# Side-chain swaps in a minibinder against a Nevskiaceae glutaredoxin

The target was a glutaredoxin family protein from Nevskiaceae.

Target sequence: MATADFILLGRPECHLCEDFEAELRAHWPADGALQLRVADVDDRGEWRMRYGARIPVLLDADGEVALEGRFDLQRWQAVCARVQNRGG

Starting binder sequence: SNSRLYNEIREVIEEKLPKSLSDEIIEEAIRALREFLETGEIREVSEEELEELFFKLQRARSRIRNDELADEMRELLLEFQRQMEEYIREINQ

Folding the sequences together gives this model.
Amino acid sequence: MATADFILLGRPECHLCEDFEAELRAHWPADGALQLRVADVDDRGEWRMRYGARIPVLLDADGEVALEGRFDLQRWQAVCARVQNRGG
Amino acid sequence: SNSRLYNEIREVIEEKLPKSLSDEIIEEAIRALREFLETGEIREVSEEELEELFFKLQRARSRIRNDELADEMRELLLEFQRQMEEYIREINQ
């Protein structure tokens, strides 16, 4: 599977997950530089145990939690700024 | 399980919640879960039953539309996990 820059963990029929994904995509950089993978938290036992009660959870490329719970635009913009500065 | 609160929580999320995802039924689950955690009855339930209930509660929370109730359930689920992991660690040592 291709490496993604972020993984959004959620579940089907998850209201908060759907709202989070919609906000994230509405504010996703348009230039195509970042790849998002959307995945079911139950696909792996370690995801379910670690993140199952916390979803929606957005993981970065290092596997660290970038955002969780409710989408926060200011925090997302800070995350994006850090990723772009790494590229420089 | 012989735990009254465990059986009450299971009945709410397996029988009542699928028929009606109302705030009243969610509040019923929250009340029973809070008492379950406060009384320590979690320690009267088997590891397998706790893991299954924890998973079912996570899925139930995912469907909650009332943000305040979803936040309240999230807090209870995190405490559930903390107590469950402590208990499982103790019985496996």
């Amino acid at each position: 599977m291709a490496t993604a820059d972020f993984i959004l963990l959620g579940r089907p029929e998850c209201h908060l997950c759907e709202d989070f994904e919609a906000e994230l995509r509405a504010h996703w950089p348009a230039d195509g530089a970042l790849q998002l993978r959307v995945a079911d938290v139950d696909d792996r036992g370690e995801w379910r145990m670690r993140y199952g009660a916390r979803i929606p959870v957005l993981l970065d490329a290092d596997g660290e939690v970038a955002l969780e719970g409710r989408f926060d635009l200011q925090r997302w913009q800070a995350v994006c700024a850090r990723v772009q500065n790494r590229g420089g | 399980s012989n735990s009254r609160l465990y059986n009450e929580i299971r009945e709410v999320i397996e029988e009542k919640l699928p028929k009606s995802l109302s705030d009243e039924i969610i509040e019923e689950a929250i009340r029973a879960l809070r008492e379950f955690l406060e009384t320590g009855e979690i320690r009267e339930v088997s590891e397998e039953e706790l893991e299954e209930l924890f998973f079912k509660l996570q899925r139930a929370r995912s469907r909650i539309r009332n943000d305040e109730l979803a936040d309240e359930m999230r807090e209870l689920l995190l405490e559930f996990q903390r107590q469950m992991e402590e208990y499982i660690r103790e019985i496996n040592q």

Every structure and outcome here came from a computer prediction, and none was measured at the bench.

## Step 1: Ile64 to Val

The binder's Ile64 to Val swap was evaluated and neither helped nor hurt predicted binding. This loop residue only grazed the target's His15 in either form, so losing one carbon changed little. The starting design stayed the best design so far.

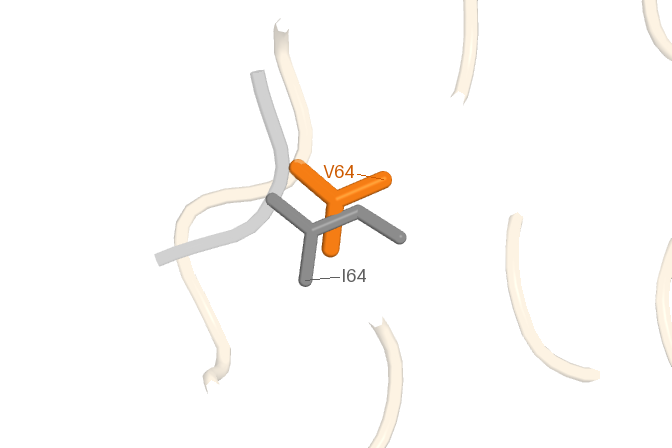
Ile64 to Val, with the old side chain gray and the new one orange; target residues, blue in these close-ups, are too distant to appear here. Throughout, dashed lines are the polar contacts of just the one model drawn; a bond that most other predictions lack is treated as absent in the text.

## Step 2: Gln58 to Asp and Arg61 to Glu

Following Gln58 to Asp and Arg61 to Glu, the target was predicted to be bound far worse than by the best design so far. On the binder's third helix, Gln58 had hydrogen-bonded to the target's Arg11 and rested against Gly52 and Ala53, while Arg61 had bonded to the target's Ile55 backbone. The variant could not be placed reliably, leaving no new contacts to interpret.

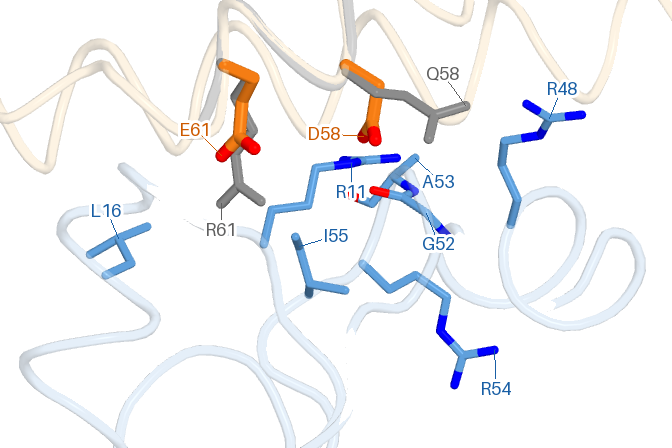
Gln58 to Asp and Arg61 to Glu, laid onto the earlier pose near the target's Arg11, Gly52, Ala53 and Ile55.

## Step 3: Gln58 to Tyr, Asp71 to Glu and Arg74 to Glu

With Gln58 to Tyr, Asp71 to Glu and Arg74 to Glu, the modelled complex weakened sharply. On the binder's fourth helix, Asp71 had formed a salt bridge with the target's Arg70, and Arg74 another with the target's Glu68. Again no trustworthy pose emerged, and the blame could not be divided among the three swaps.

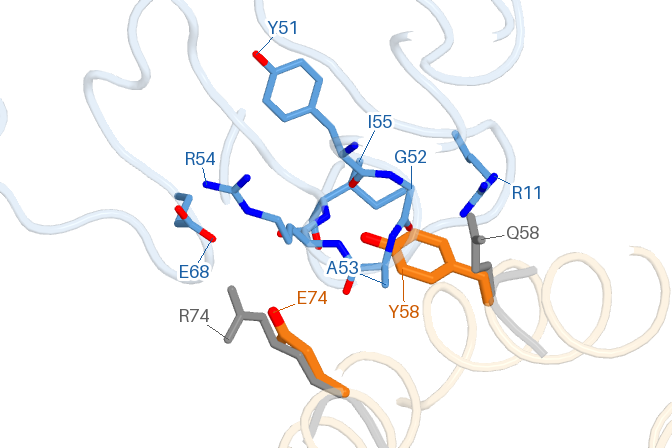
Gln58 to Tyr and Arg74 to Glu, laid onto the earlier pose near the target's Arg11, Ala53, Arg54 and Glu68.

## Step 4: Ser62 to Gln, Arg74 to Gln and Leu77 to Met

The binder received Ser62 to Gln, Arg74 to Gln and Leu77 to Met, and the outcome was a steep decline in predicted binding. Ser62 had sat against the target's Cys14, and the longer glutamine also reached Arg11 and Ile55. Gln74 traded the bridge to the target's Glu68 for a hydrogen bond to the Ala53 backbone, and Met77 settled against that same alanine. The added contacts did not explain the loss, though crowding at position 62 was one possibility.

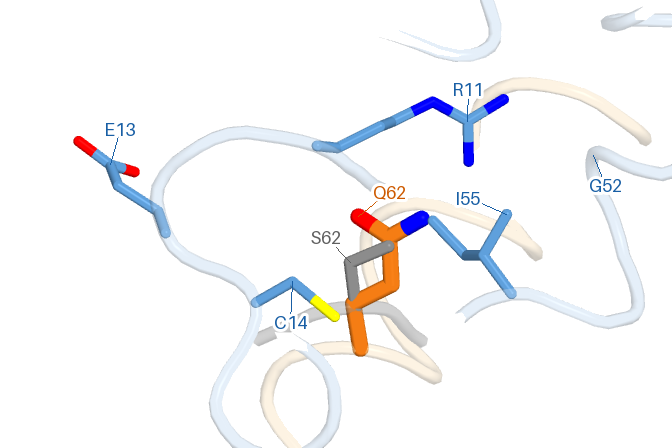
Ser62 to Gln beside the target's Arg11, Cys14 and Ile55.

## Step 5: Gln58 to Glu

Evaluated alone, Gln58 to Glu badly hurt predicted binding, and no dependable pose was found. An acid might seem a natural partner for the target's Arg11, but this binder position also lay against Gly52 and Ala53. Glutamate has nearly the shape of glutamine, so the likely trouble was a partly buried charge or the loss of the amide's hydrogen-bond donor.

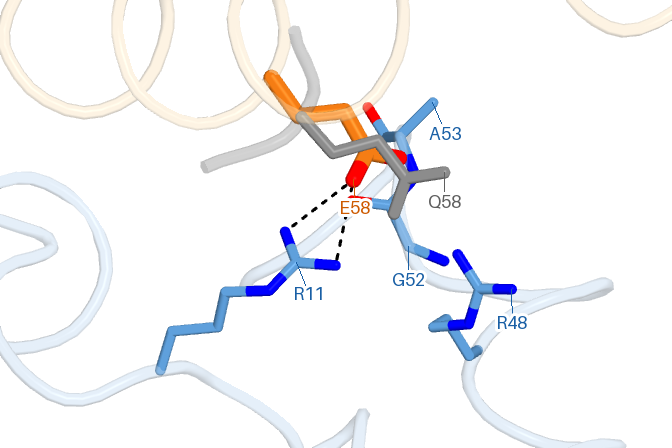
Gln58 to Glu among the target's Arg11, Arg48, Gly52 and Ala53.

## Step 6: Arg59 to Gln and Arg74 to Ile

After Arg59 to Gln and Arg74 to Ile, the target was expected to be bound worse than by the best design so far. Each binder arginine had sat near a like charge on the target, Arg11 and Arg54 respectively, but each had also made a salt bridge, with Asp42 and Glu68. The replacements merely brushed the target, so losing the bridges probably outweighed any relief from repulsion.

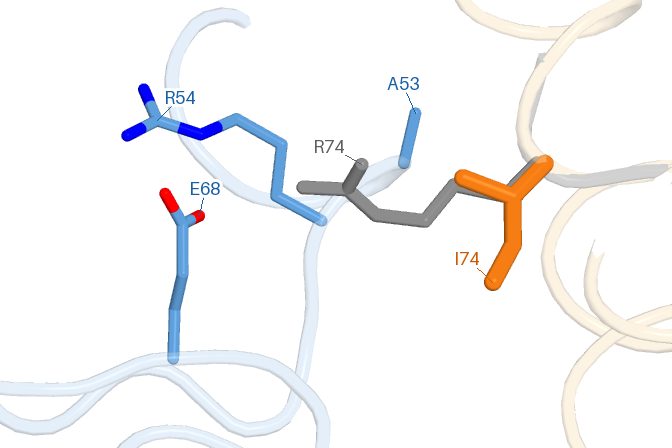
Arg74 to Ile near the target's Ala53, Arg54 and Glu68.

## Step 7: Arg74 to Ser

Owing to Arg74 to Ser, the predicted complex weakened. Serine gave up the bridge to the target's Glu68 and hardly reached Ala53, and new packing of the binder's Leu77 on that alanine did not compensate. Position 74 seemed to need a side chain long enough to make a polar contact. The starting design still stood.

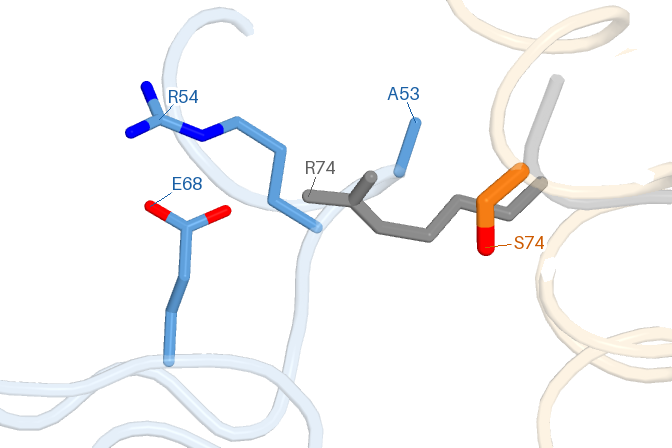
Arg74 to Ser near the target's Ala53, Arg54 and Glu68.

## Step 8: Arg63 to Lys, Gln81 to Arg and Met84 to Arg

The next swaps were Arg63 to Lys, Gln81 to Arg and Met84 to Arg, and the result was a decline in computed binding. On the third helix, Lys63 failed to keep the salt bridge with the target's Glu13. On the fourth, Arg81 moved the hydrogen bond from the target's Met49 backbone to that of Arg50 and brought positive charge near Arg54, while Arg84 found no lasting partner. The lost bridge and the added repulsion were both plausible causes.

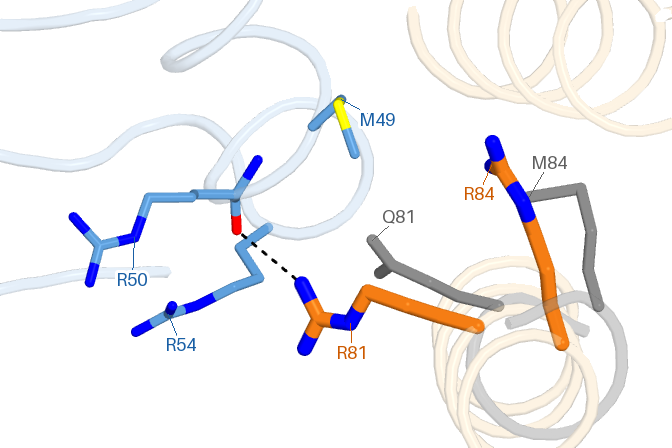
Gln81 to Arg and Met84 to Arg near the target's Met49, Arg50 and Arg54.

## Step 9: Ser22 to Asn and Ala70 to Met

Ser22 to Asn and Ala70 to Met were evaluated together and helped predicted binding. Binder position 22 lay in a loop with no steady target contact. On the fourth helix, Ala70 had scarcely reached the target's Leu16, whereas the longer, hydrophobic methionine packed against it, making this the likelier contributor, although it was not tested alone. Elsewhere, the binder's Phe54 met the target's Met49, and Gln58 and Arg61 gained hydrogen bonds to the backbones of the target's Arg48 and Ala53, respectively. Both swaps were carried forward.

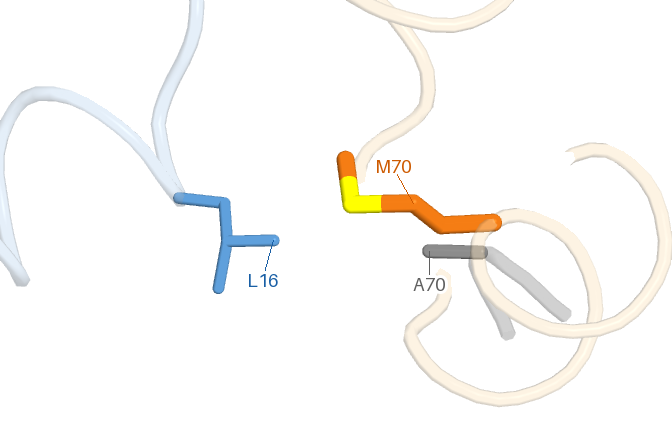
Ala70 to Met beside the target's Leu16.

## Step 10: Glu51 to Asp and Gln58 to Leu

Following Glu51 to Asp and Gln58 to Leu, the target was predicted to be bound far worse than by the best design so far. Neither acid at binder position 51 engaged the target. Leu58 still covered the target's Gly52 and Ala53 and had a backbone hydrogen bond with Arg11, but its side chain could not reproduce glutamine's bonds to Arg11 and the Arg48 backbone. Filling the space was apparently not enough.

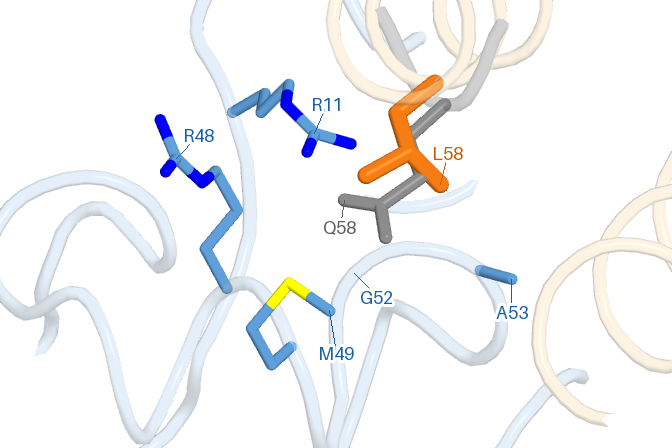
Gln58 to Leu among the target's Arg11, Arg48, Gly52 and Ala53.

## Step 11: Glu51 to Tyr

Owing to Glu51 to Tyr, the modelled complex strengthened. The glutamate on the binder's third helix had made no steady target contact, while the tyrosine packed on the target's Met49. Aromatic rings pair well with methionine's polarizable side chain, which probably accounted for the gain. This became the best design so far.

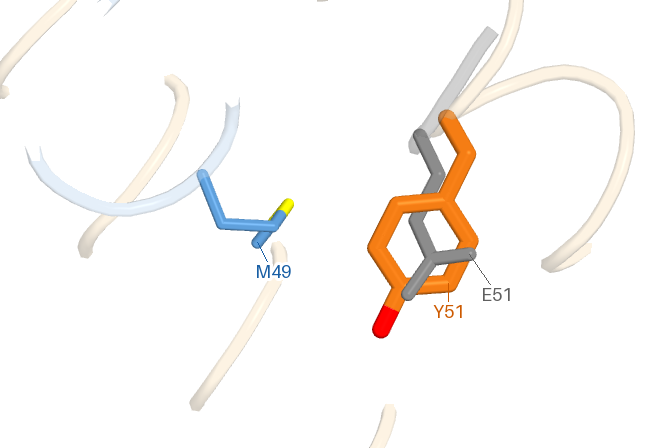
Glu51 to Tyr beside the target's Met49.

## Step 12: Arg61 to Trp, Met73 to Phe and Arg74 to Gln

The binder received Arg61 to Trp, Met73 to Phe and Arg74 to Gln, and the outcome was an improvement in predicted binding. Trp61 gave up arginine's hydrogen bonds to the target backbone and laid its broad ring across the Ala53, Arg54 and Ile55 loop. Gln74 bonded to the target's Ala53 backbone, shedding both the Glu68 bridge and the like charge beside Arg54. Position 73 stayed out of contact.

All three swaps were kept, and none could take sole credit. Gln74 had also appeared in step 4, so its presence alone did not guarantee a gain.

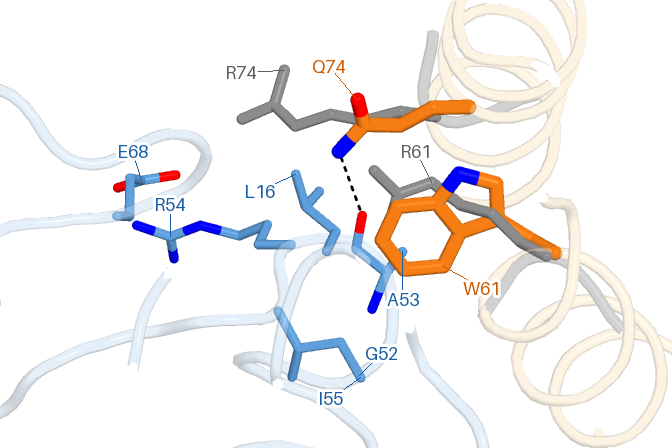
Arg61 to Trp and Arg74 to Gln along the target's Ala53, Arg54 and Ile55.

## Step 13: Ile26 to Val, Glu27 to Arg and Gln74 to Arg

Ile26 to Val, Glu27 to Arg and Gln74 to Arg together hurt predicted binding severely. The restored Arg74 lost the hydrogen bond to the target's Ala53 without recovering its earlier bridge to Glu68. Positions 26 and 27, on the binder's second helix, had no steady target contacts, though an indirect effect through the fold could not be excluded.

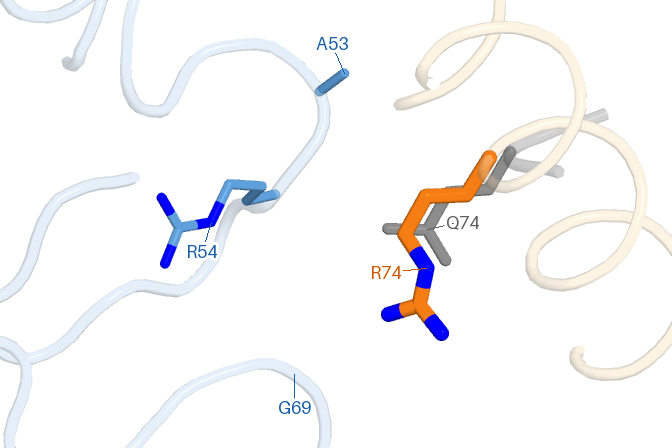
Gln74 to Arg near the target's Ala53, Arg54 and Gly69.

## Step 14: Arg59 to Lys and Ile64 to Leu

After Arg59 to Lys and Ile64 to Leu, the target was expected to be bound about as well as by the best design so far. The binder's Arg59 no longer bridged to the target's Asp42 by this stage, and lysine kept its packing on Arg11 while avoiding the close approach to Arg48. Leu64 lost a backbone hydrogen bond with the target's His15. These effects may have been small or may have cancelled, and neither swap was kept.

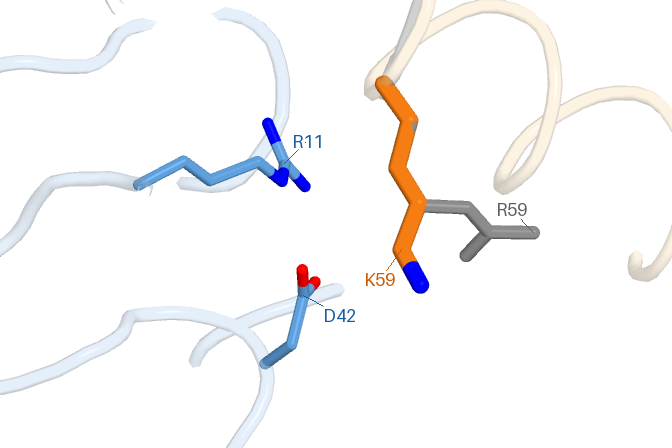
Arg59 to Lys near the target's Arg11 and Asp42.

## Step 15: Ser62 to Glu

With Ser62 to Glu, the computed complex weakened. The glutamate stayed against the target's Cys14 and even gained a salt bridge with Arg11, but the binder's Gln58 lost its bond to the target's Arg48 backbone. As may have happened in step 4, a longer side chain here seemed to disturb a closely fitted region.

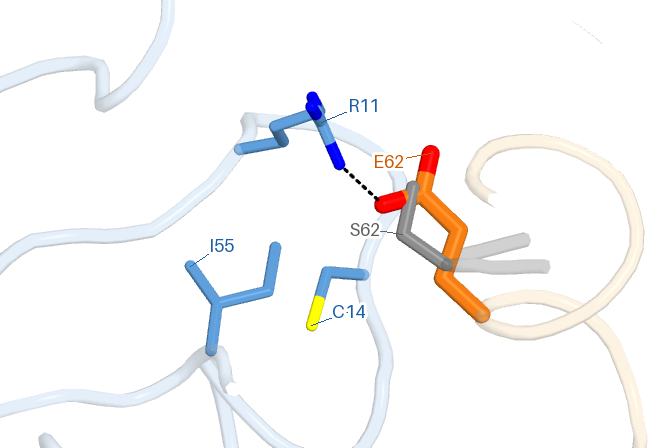
Ser62 to Glu beside the target's Arg11, Cys14 and Ile55.

## Step 16: Phe55 to Tyr and Gln58 to His

The binder received Phe55 to Tyr and Gln58 to His, and the result was a decline in predicted binding. On the third helix, Tyr55 kept phenylalanine's packing on the target's Arg48 but lost that on Met49. His58 still hydrogen-bonded to the target's Arg11 and covered Gly52 and Ala53, yet missed the bond to the Arg48 backbone. Either loss could have mattered, and neither swap was kept.

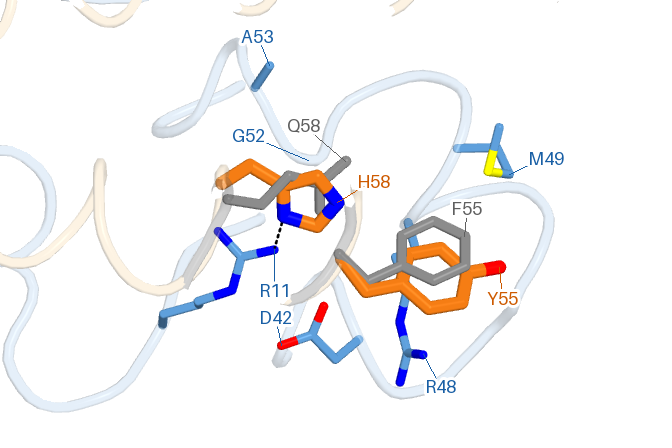
Phe55 to Tyr and Gln58 to His near the target's Arg11, Arg48, Met49 and Ala53.

## What this target wants from a binder

The overall best design came from step 12 and carried Asn22, Tyr51, Trp61, Met70, Phe73 and Gln74. It had a confidently modelled interface and was predicted to bind far better than the starting design.

Final binder sequence: SNSRLYNEIREVIEEKLPKSLNDEIIEEAIRALREFLETGEIREVSEEELYELFFKLQRAWSRIRNDELMDEFQELLLEFQRQMEEYIREINQ

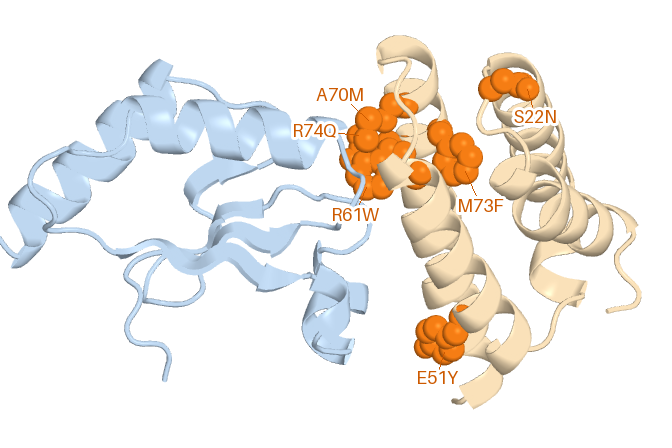
The final complex, with the target pale blue, the binder pale orange and side chains that differ from the start as orange spheres.

The predictions favored an interface carried by the binder's third and fourth helices, with Gln58 as its apparent anchor. Its neutral amide can both donate and accept hydrogen bonds, suiting the target's Arg11 and the Arg48 backbone. Every variant that replaced it fared worse, although only glutamate was tested alone.

Around it, the models favored large hydrophobic side chains: Tyr51 and Phe55 on the target's Met49, Trp61 across Ala53 to Ile55, and Met70 on Leu16. Of these, only Tyr51 had its benefit isolated. The favored design also used Gln74 and Gln81 to bond to the target's Ala53 and Met49 backbones, and Arg63 and Asp71 to bridge to the target's Glu13 and Arg70. Conservative swaps at binder positions 59 and 64 appeared tolerated.

The predictions argued against an acid at binder position 58, a long side chain in place of the small Ser62, and a residue at 74 that makes no polar contact. New contacts, even a salt bridge, did not ensure better predicted binding when existing hydrogen bonds were lost.